Client: The target is a bacterial DUF1801 domain-containing protein: MVALTHGSKSEIQAIRSLILGADPSISEGIKWNAPSFRTTEYFATTNLREKNGVGVVLHLGAKVREIPPGGMTIDDPEKLLQWLAKDRAALALTDMNDFNAKKAAFLGIIRSWITYV

The starting minibinder is: PPDIEKLTLEELEEEIMDSAMEILMDAEGDPEELAEEYLELAREYARRMGPEARRFVRRVYDSVKGERKLFPELAAILKAAFERFMREEAGR

Predicted complex (target, then binder):
């Protein structure tokens, strides 16, 4: 029950609602012992290790797969993403004000990301 | 998972990736215990695949090592487990 006792409970619930609302194909589950979201494969996992907030890691699941030669093209004009690999990026939120400032851009990123899943 | 020996090869490969990511992402788990689970999975894979196991396990590690940008201390635990596996396999 880590998510229910996390200091950013409101932000976690807001992230959940945003991601589930991005597309009707999205469902929730558990990956890497953290709240996660999937279509055909898991693509987003909450990062509950943040001390002052909560994060989301966007990914393409557990399989090591080849990305098309053009790579992932994700419109991120507000530079919300920290890229960790060619197919994995992180976003962090400090509080509800930060979530509200980022939510429109985050929604656009989710919708673009799932086209690669 | 209670019976590593019953996993298919594909399941075992996915579990190696998942266990590496759990070291980094599982806020409830003990990362040292999770690292031992990662090693057990890698060792079973090496038992089945022989020397070729090193290439796959390295590919997994290379794919997840970018997380050191977020979790440098946990990434060090994963790195130590990976290097321990590679040393064990070099000695076979």
């Amino acid at each position: 029950m880590v998510a229910l006792t996390h200091g950013s409970k409101s932000e976690i619930q807001a992230i959940r609602s945003l991601i589930l609302g991005a597309d009707p194909s999205i469902s929730e589950g558990i990956k890497w012992n953290a709240p996660s979201f999937r279509t055909t494969e898991y693509f987003a996992t909450t990062n509950l290790r943040e001390k002052n907030g909560v994060g989301v890691v966007l990914h393409l699941g557990a399989k090591v797969r080849e990305i098309p030669p053009g790579g992932m093209t994700i419109d991120d004009p507000e530079k919300l993403l920290q890229w960790l690999a060619k197919d994995r990026a992180a976003l962090a939120l400090t509080d509800m004000n930060d979530f509200n400032a980022k939510k429109a851009a985050f929604l656009g990123i989710i919708r673009s990301w799932i086209t690669y899943v | 998972p209670p019976d590593i020996e019953k996993l298919t090869l594909e399941e075992l490969e996915e579990e190696i990736m998942d266990s590496a990511m759990e070291i980094l992402m599982d806020a409830e788990g003990d990362p040292e215990e999770l690292a031992e689970e990662y090693l057990e999975l890698a060792r079973e894979y090496a038992r089945r695949m022989g020397p070729e196991a090193r290439r796959f396990v390295r590919r997994v590690y290379d794919s997840v090592k970018g997380e050191r940008k977020l979790f440098p201390e946990l990434a060090a635990i994963l790195k130590a487990a990976f290097e321990r596996f590679m040393r064990e396999e070099a000695g076979r």

Consultant: Every structure and outcome here is a computed prediction, with no affinity measurements behind it.

Client: What do the binder mutations E14F and R59K do?

Consultant: Their predicted effect is negative, so the start remains the working design. In helix 1, E14 lies against target K63, whereas the uncharged F14 rests on target A62. In helix 3, K59 loses arginine's contact with target V64. Either loss could matter.

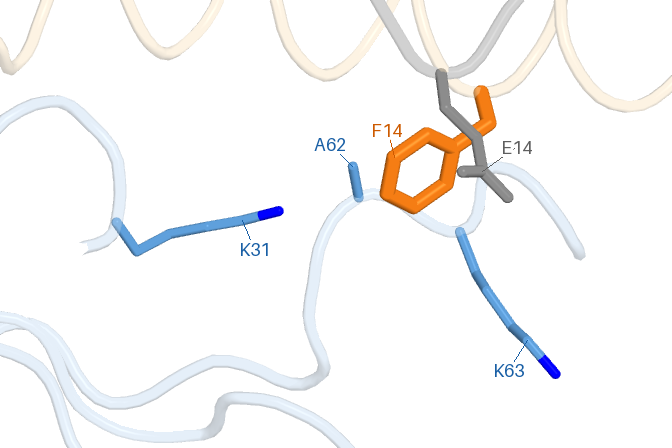
E14F beside target K31, A62 and K63, with the old side chain gray, the new orange and target residues blue. Here and below, any dashes link polar atoms that lie close in one sampled model; only those that persist from model to model count as bonds in the text.

Client: What about M21D with I23D?

Consultant: They are expected to hurt badly, and no reliable complex emerges. M21 nestles against target W32 and R88, while I23 only grazes target R49. Two added charges may be costly where helix 1 offers a greasy surface.

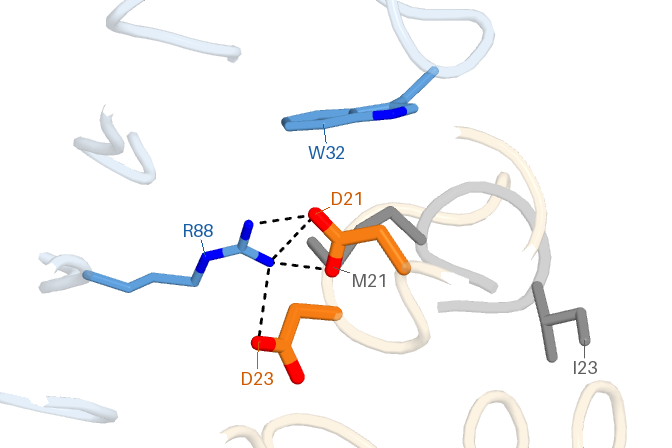
M21D and I23D with target W32 and R88.

Client: And M21V with G66W?

Consultant: This pair is predicted to destabilize the complex severely, again leaving its arrangement uncertain. Valine may be too short to reach target W32, or tryptophan too bulky where helix 3's G66 skims target L84.

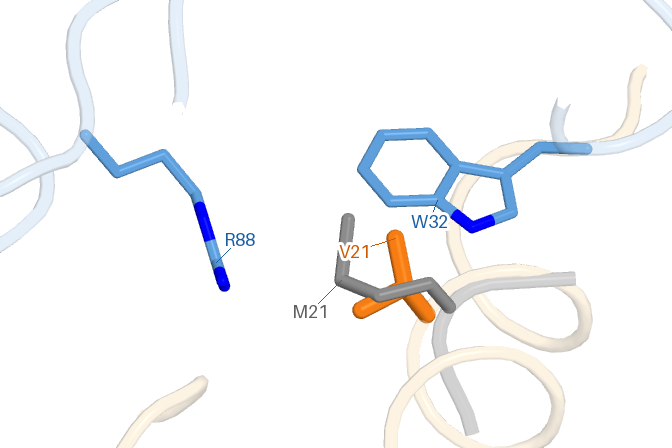
M21V with target W32 and R88.

Client: How do E67A and F71E fare?

Consultant: They are predicted to boost binding, and both enter the working design. The contacts don't explain why. A67 gives up a salt bridge to target R88 and packing on target L84. In the loop, F71's contacts with target N47 and R49 give way to a glutamate near the like-charged target E50.

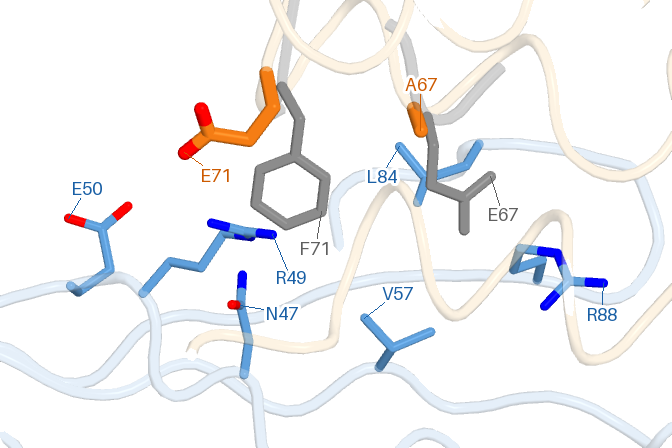
F71E and E67A with target N47, R49, E50, V57, L84 and R88.

Client: What happens with M17R and E28D?

Consultant: The predicted effect is strongly negative. M17 sits against target A62, which arginine hardly reaches. The shorter D28 loses the loop's packing on target V2 and hydrogen bond to target N33. Binder E10's salt bridge to target K63 also goes.

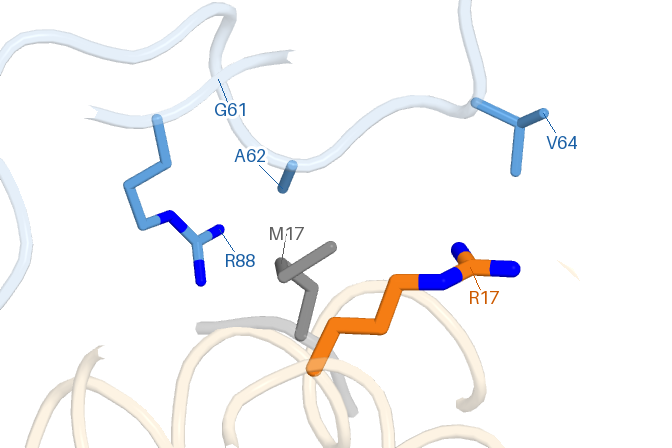
M17R with target G61, A62, V64 and R88.

Client: And M17V with P31L?

Consultant: These are predicted to be very harmful, though the contacts say little. V17 still meets target A62, and position 31 in helix 2 only brushes target R49 either way. Binder L24 loses its backbone hydrogen bond to that arginine.

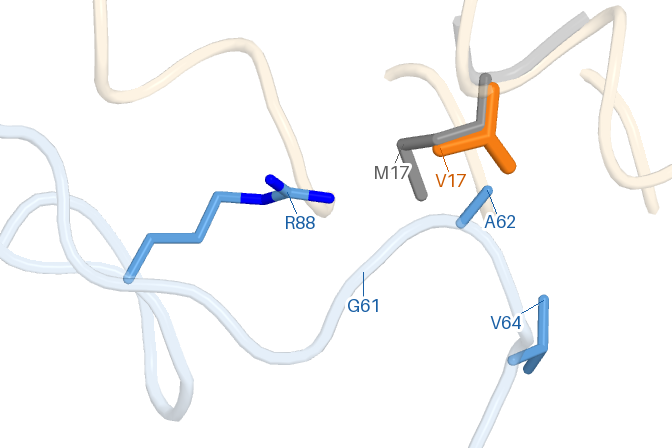
M17V with target G61, A62, V64 and R88.

Client: What about I23L with E71R?

Consultant: They are expected to hurt. R71 trades glutamate's proximity to target E50 for packing and a hydrogen bond with target R49, while L23 takes over L24's backbone bond to it. Placing two arginines together may offset those contacts.

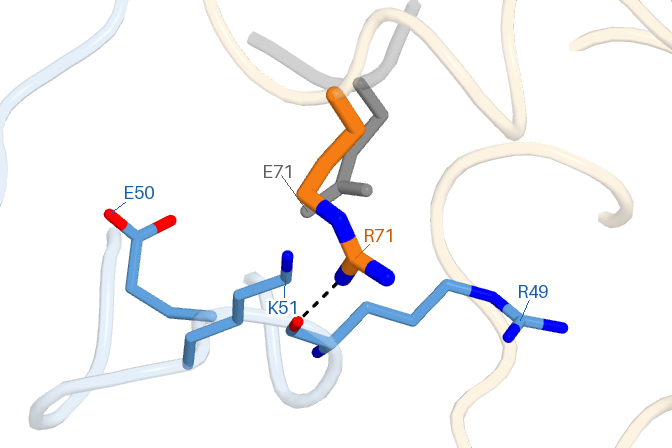
E71R with target R49, E50 and K51.

Client: How about M17Y and S63G?

Consultant: The pair is predicted to diminish binding sharply. Y17 keeps the contact with target A62 and adds a hydrogen bond to target R88, but G63 loses serine's backbone bond to that residue. Glycine may also loosen helix 3.

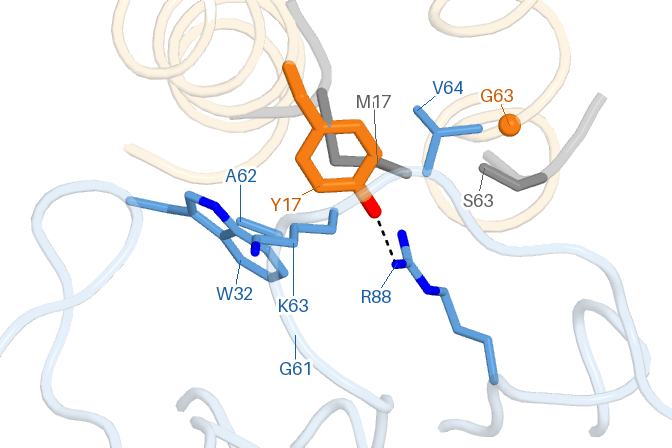
M17Y and S63G with target W32, G61, A62, K63, V64 and R88.

Client: And P31D with S63E?

Consultant: Their predicted effect is negative. D31, like proline, scarcely meets target R49. E63 exchanges the backbone bond to target R88 for a salt bridge, but approaches target D87, where repulsion could cancel the gain.

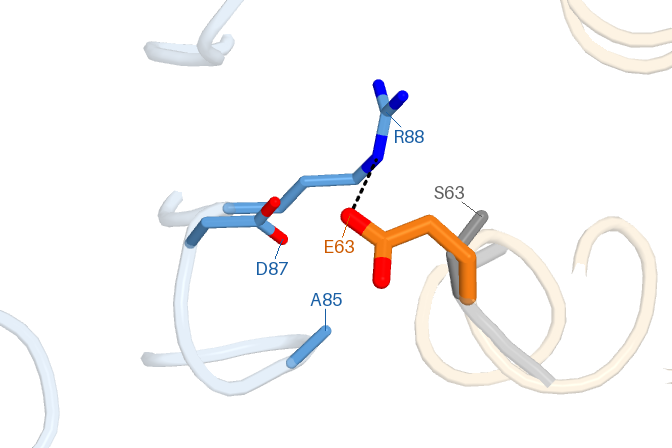
S63E with target A85, D87 and R88.

Client: What do R55E and A67F do?

Consultant: They are predicted to stabilize the complex, and both join the working design. Alanine makes no lasting contact, whereas F67 reaches from helix 3 onto target V57 and L84, hydrophobic strand residues that suit an aromatic ring. That probably explains the gain, although R55E, with no steady contact before or after, could contribute.

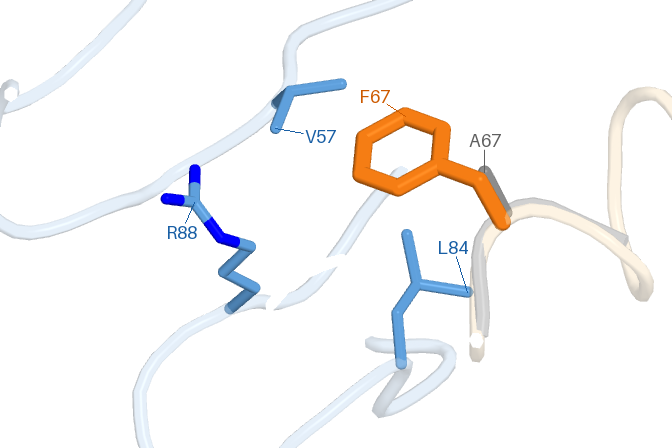
A67F with target V57, L84 and R88.

Client: What about D26N with A27P?

Consultant: These loop mutations are predicted to be harmless but no improvement, so neither is kept. N26 preserves aspartate's hydrogen bonds to target N33 and R49, suggesting the charge is dispensable. P27 adds target V2 and N33 to alanine's contact with target L48.

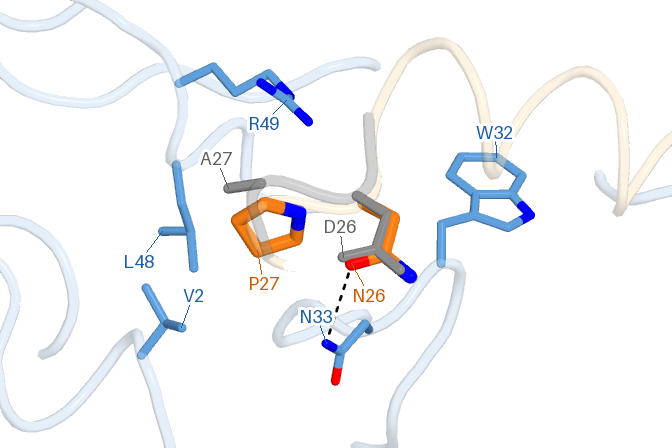
D26N and A27P with target V2, W32, N33, L48 and R49.

Client: And D26H with L74W?

Consultant: They are expected to hurt greatly. H26 keeps the backbone bond to target R49 but loses target N33. In helix 4, W74 largely gives up leucine's packing on target R49. Both rings may be too large here.

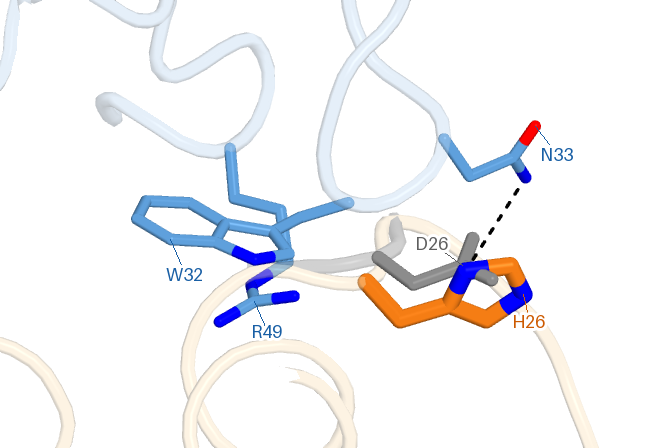
D26H with target W32, N33 and R49.

Client: How do E10L and L70K fare?

Consultant: They are predicted to be harmful. L10 cannot form helix 1's salt bridge to target K63. K70 leaves target L84 to touch target A90 and pair with target E50, which apparently does not repay the losses.

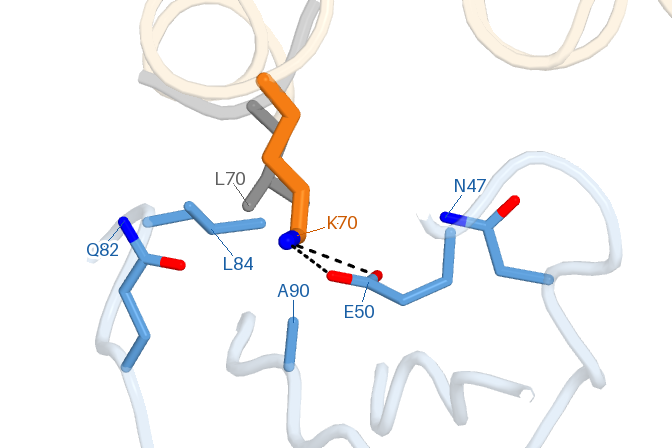
L70K with target N47, E50, Q82, L84 and A90.

Client: What about F67K with L74D?

Consultant: The predicted effect is strongly negative. K67 abandons target V57 and only skims target Q82 and L84. D74 stays against target R49 and adds a salt bridge, so stripping the hydrophobic patch seems the likelier cause.

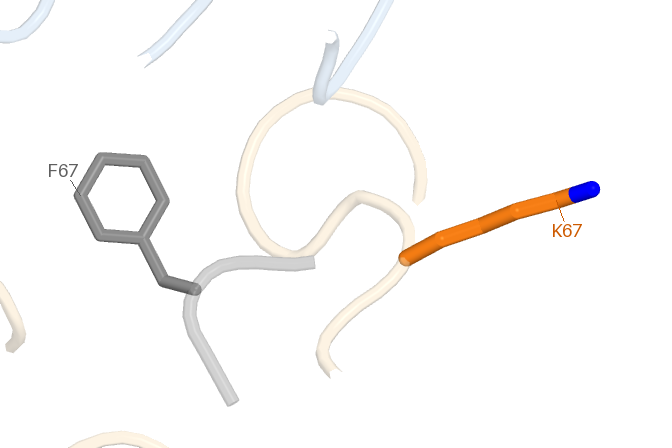
F67K with the old binder laid onto the new pose and no target residue near enough to draw.

Client: And F56I with R59A?

Consultant: They are predicted to destabilize the complex markedly. F56 and R59 both reach from helix 3 to target V64, and neither smaller replacement holds that contact. Covering this valine probably takes large side chains.

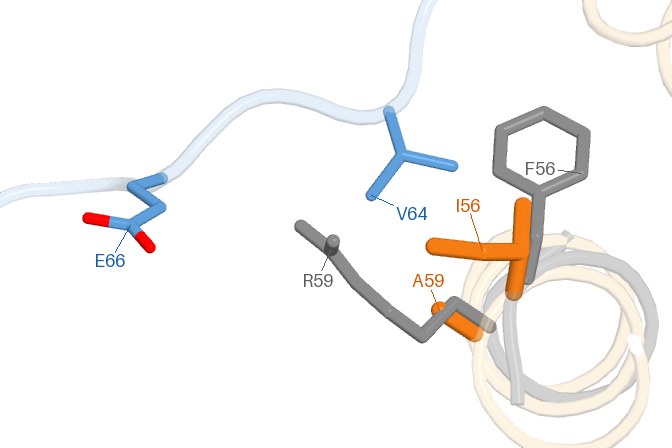
R59A and F56I with target V64 and E66.

Client: What happens with D18P and A27S?

Consultant: These are predicted to diminish binding greatly. D18 forms a salt bridge with target K31 and a hydrogen bond with target W32. Proline loses both, touches target A62 instead and may distort helix 1. The polar S27 slips away from target L48.

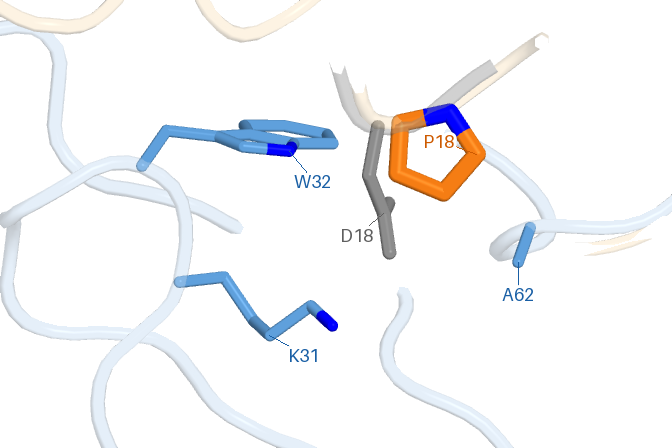
D18P with target K31, W32 and A62.

Client: How about E14M with E22M?

Consultant: They are expected to hurt. The methionines keep the glutamates' packing, M14 on target A62 and K63, and M22 on target W32. Removing negative charge near target lysines may matter, as may binder D26's lost hydrogen bond to target N33.

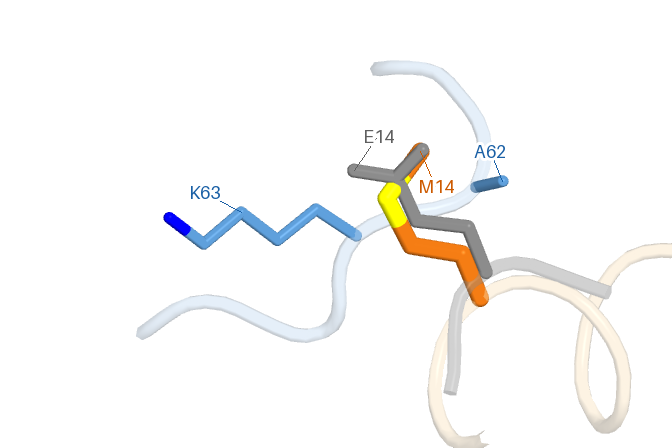
E14M with target A62 and K63.

Client: And A27P with V64I?

Consultant: The predicted effect is neutral, and the working design stands. P27 again extends beyond target L48 to target V2 and N33, while binder I64 rests on target R88 as valine does. Lost backbone bonds from binder L24 and S63 may balance the extra packing.

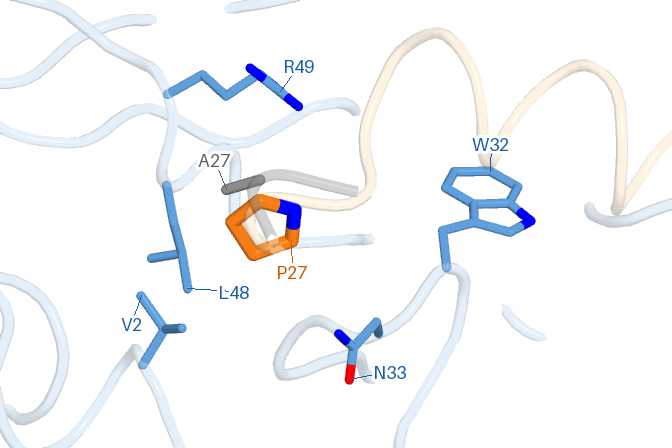
A27P with target V2, W32, N33, L48 and R49.

Client: Which design comes out best overall?

Consultant: The one carrying R55E, E67F and F71E, with position 67 changed by way of alanine. It has a confidently modelled interface and is predicted to bind far better than the start.

Its sequence is: PPDIEKLTLEELEEEIMDSAMEILMDAEGDPEELAEEYLELAREYARRMGPEAREFVRRVYDSVKGFRKLEPELAAILKAAFERFMREEAGR

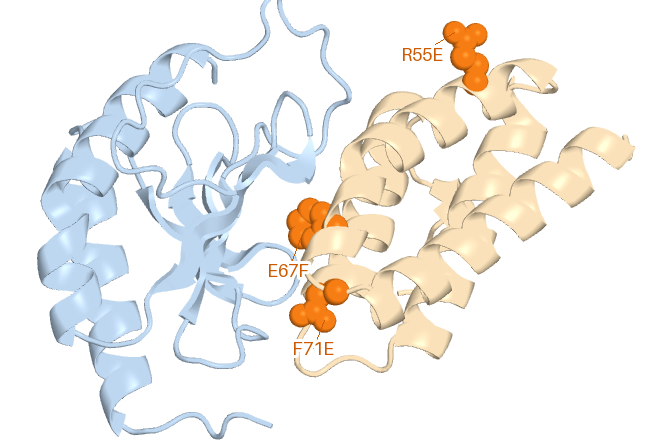
The whole final complex, with the target pale blue, the binder pale orange and side chains that differ from the start as orange spheres.

Client: What does this target want from a binder?

Consultant: Since mutations come in pairs, individual preferences are inferences. The predictions favor methionines along helix 1: M17 on target A62, M21 on target W32, and M25 on target W32, T45, N47 and V57. Acidic residues flank them, with E10 and E14 at target K63 and D18 at target K31. The following loop suits aspartate or asparagine at 26 for target N33, and alanine or proline at 27 for target L48.

On helix 3, they favor large side chains at 56 and 59 over target V64, serine at 63 by target R88, and hydrophobic F67 and L70 on the patch around target L84. Binder E71 and L74 lie against target R49.

The predictions argue against charges at 67 or 70, replacing M17 or M21, rings at 26 or 74, and proline or glycine in the contacting helices. A new salt bridge alone is no reason to expect tighter binding, as the designs carrying E63, K70 and D74 all fare worse.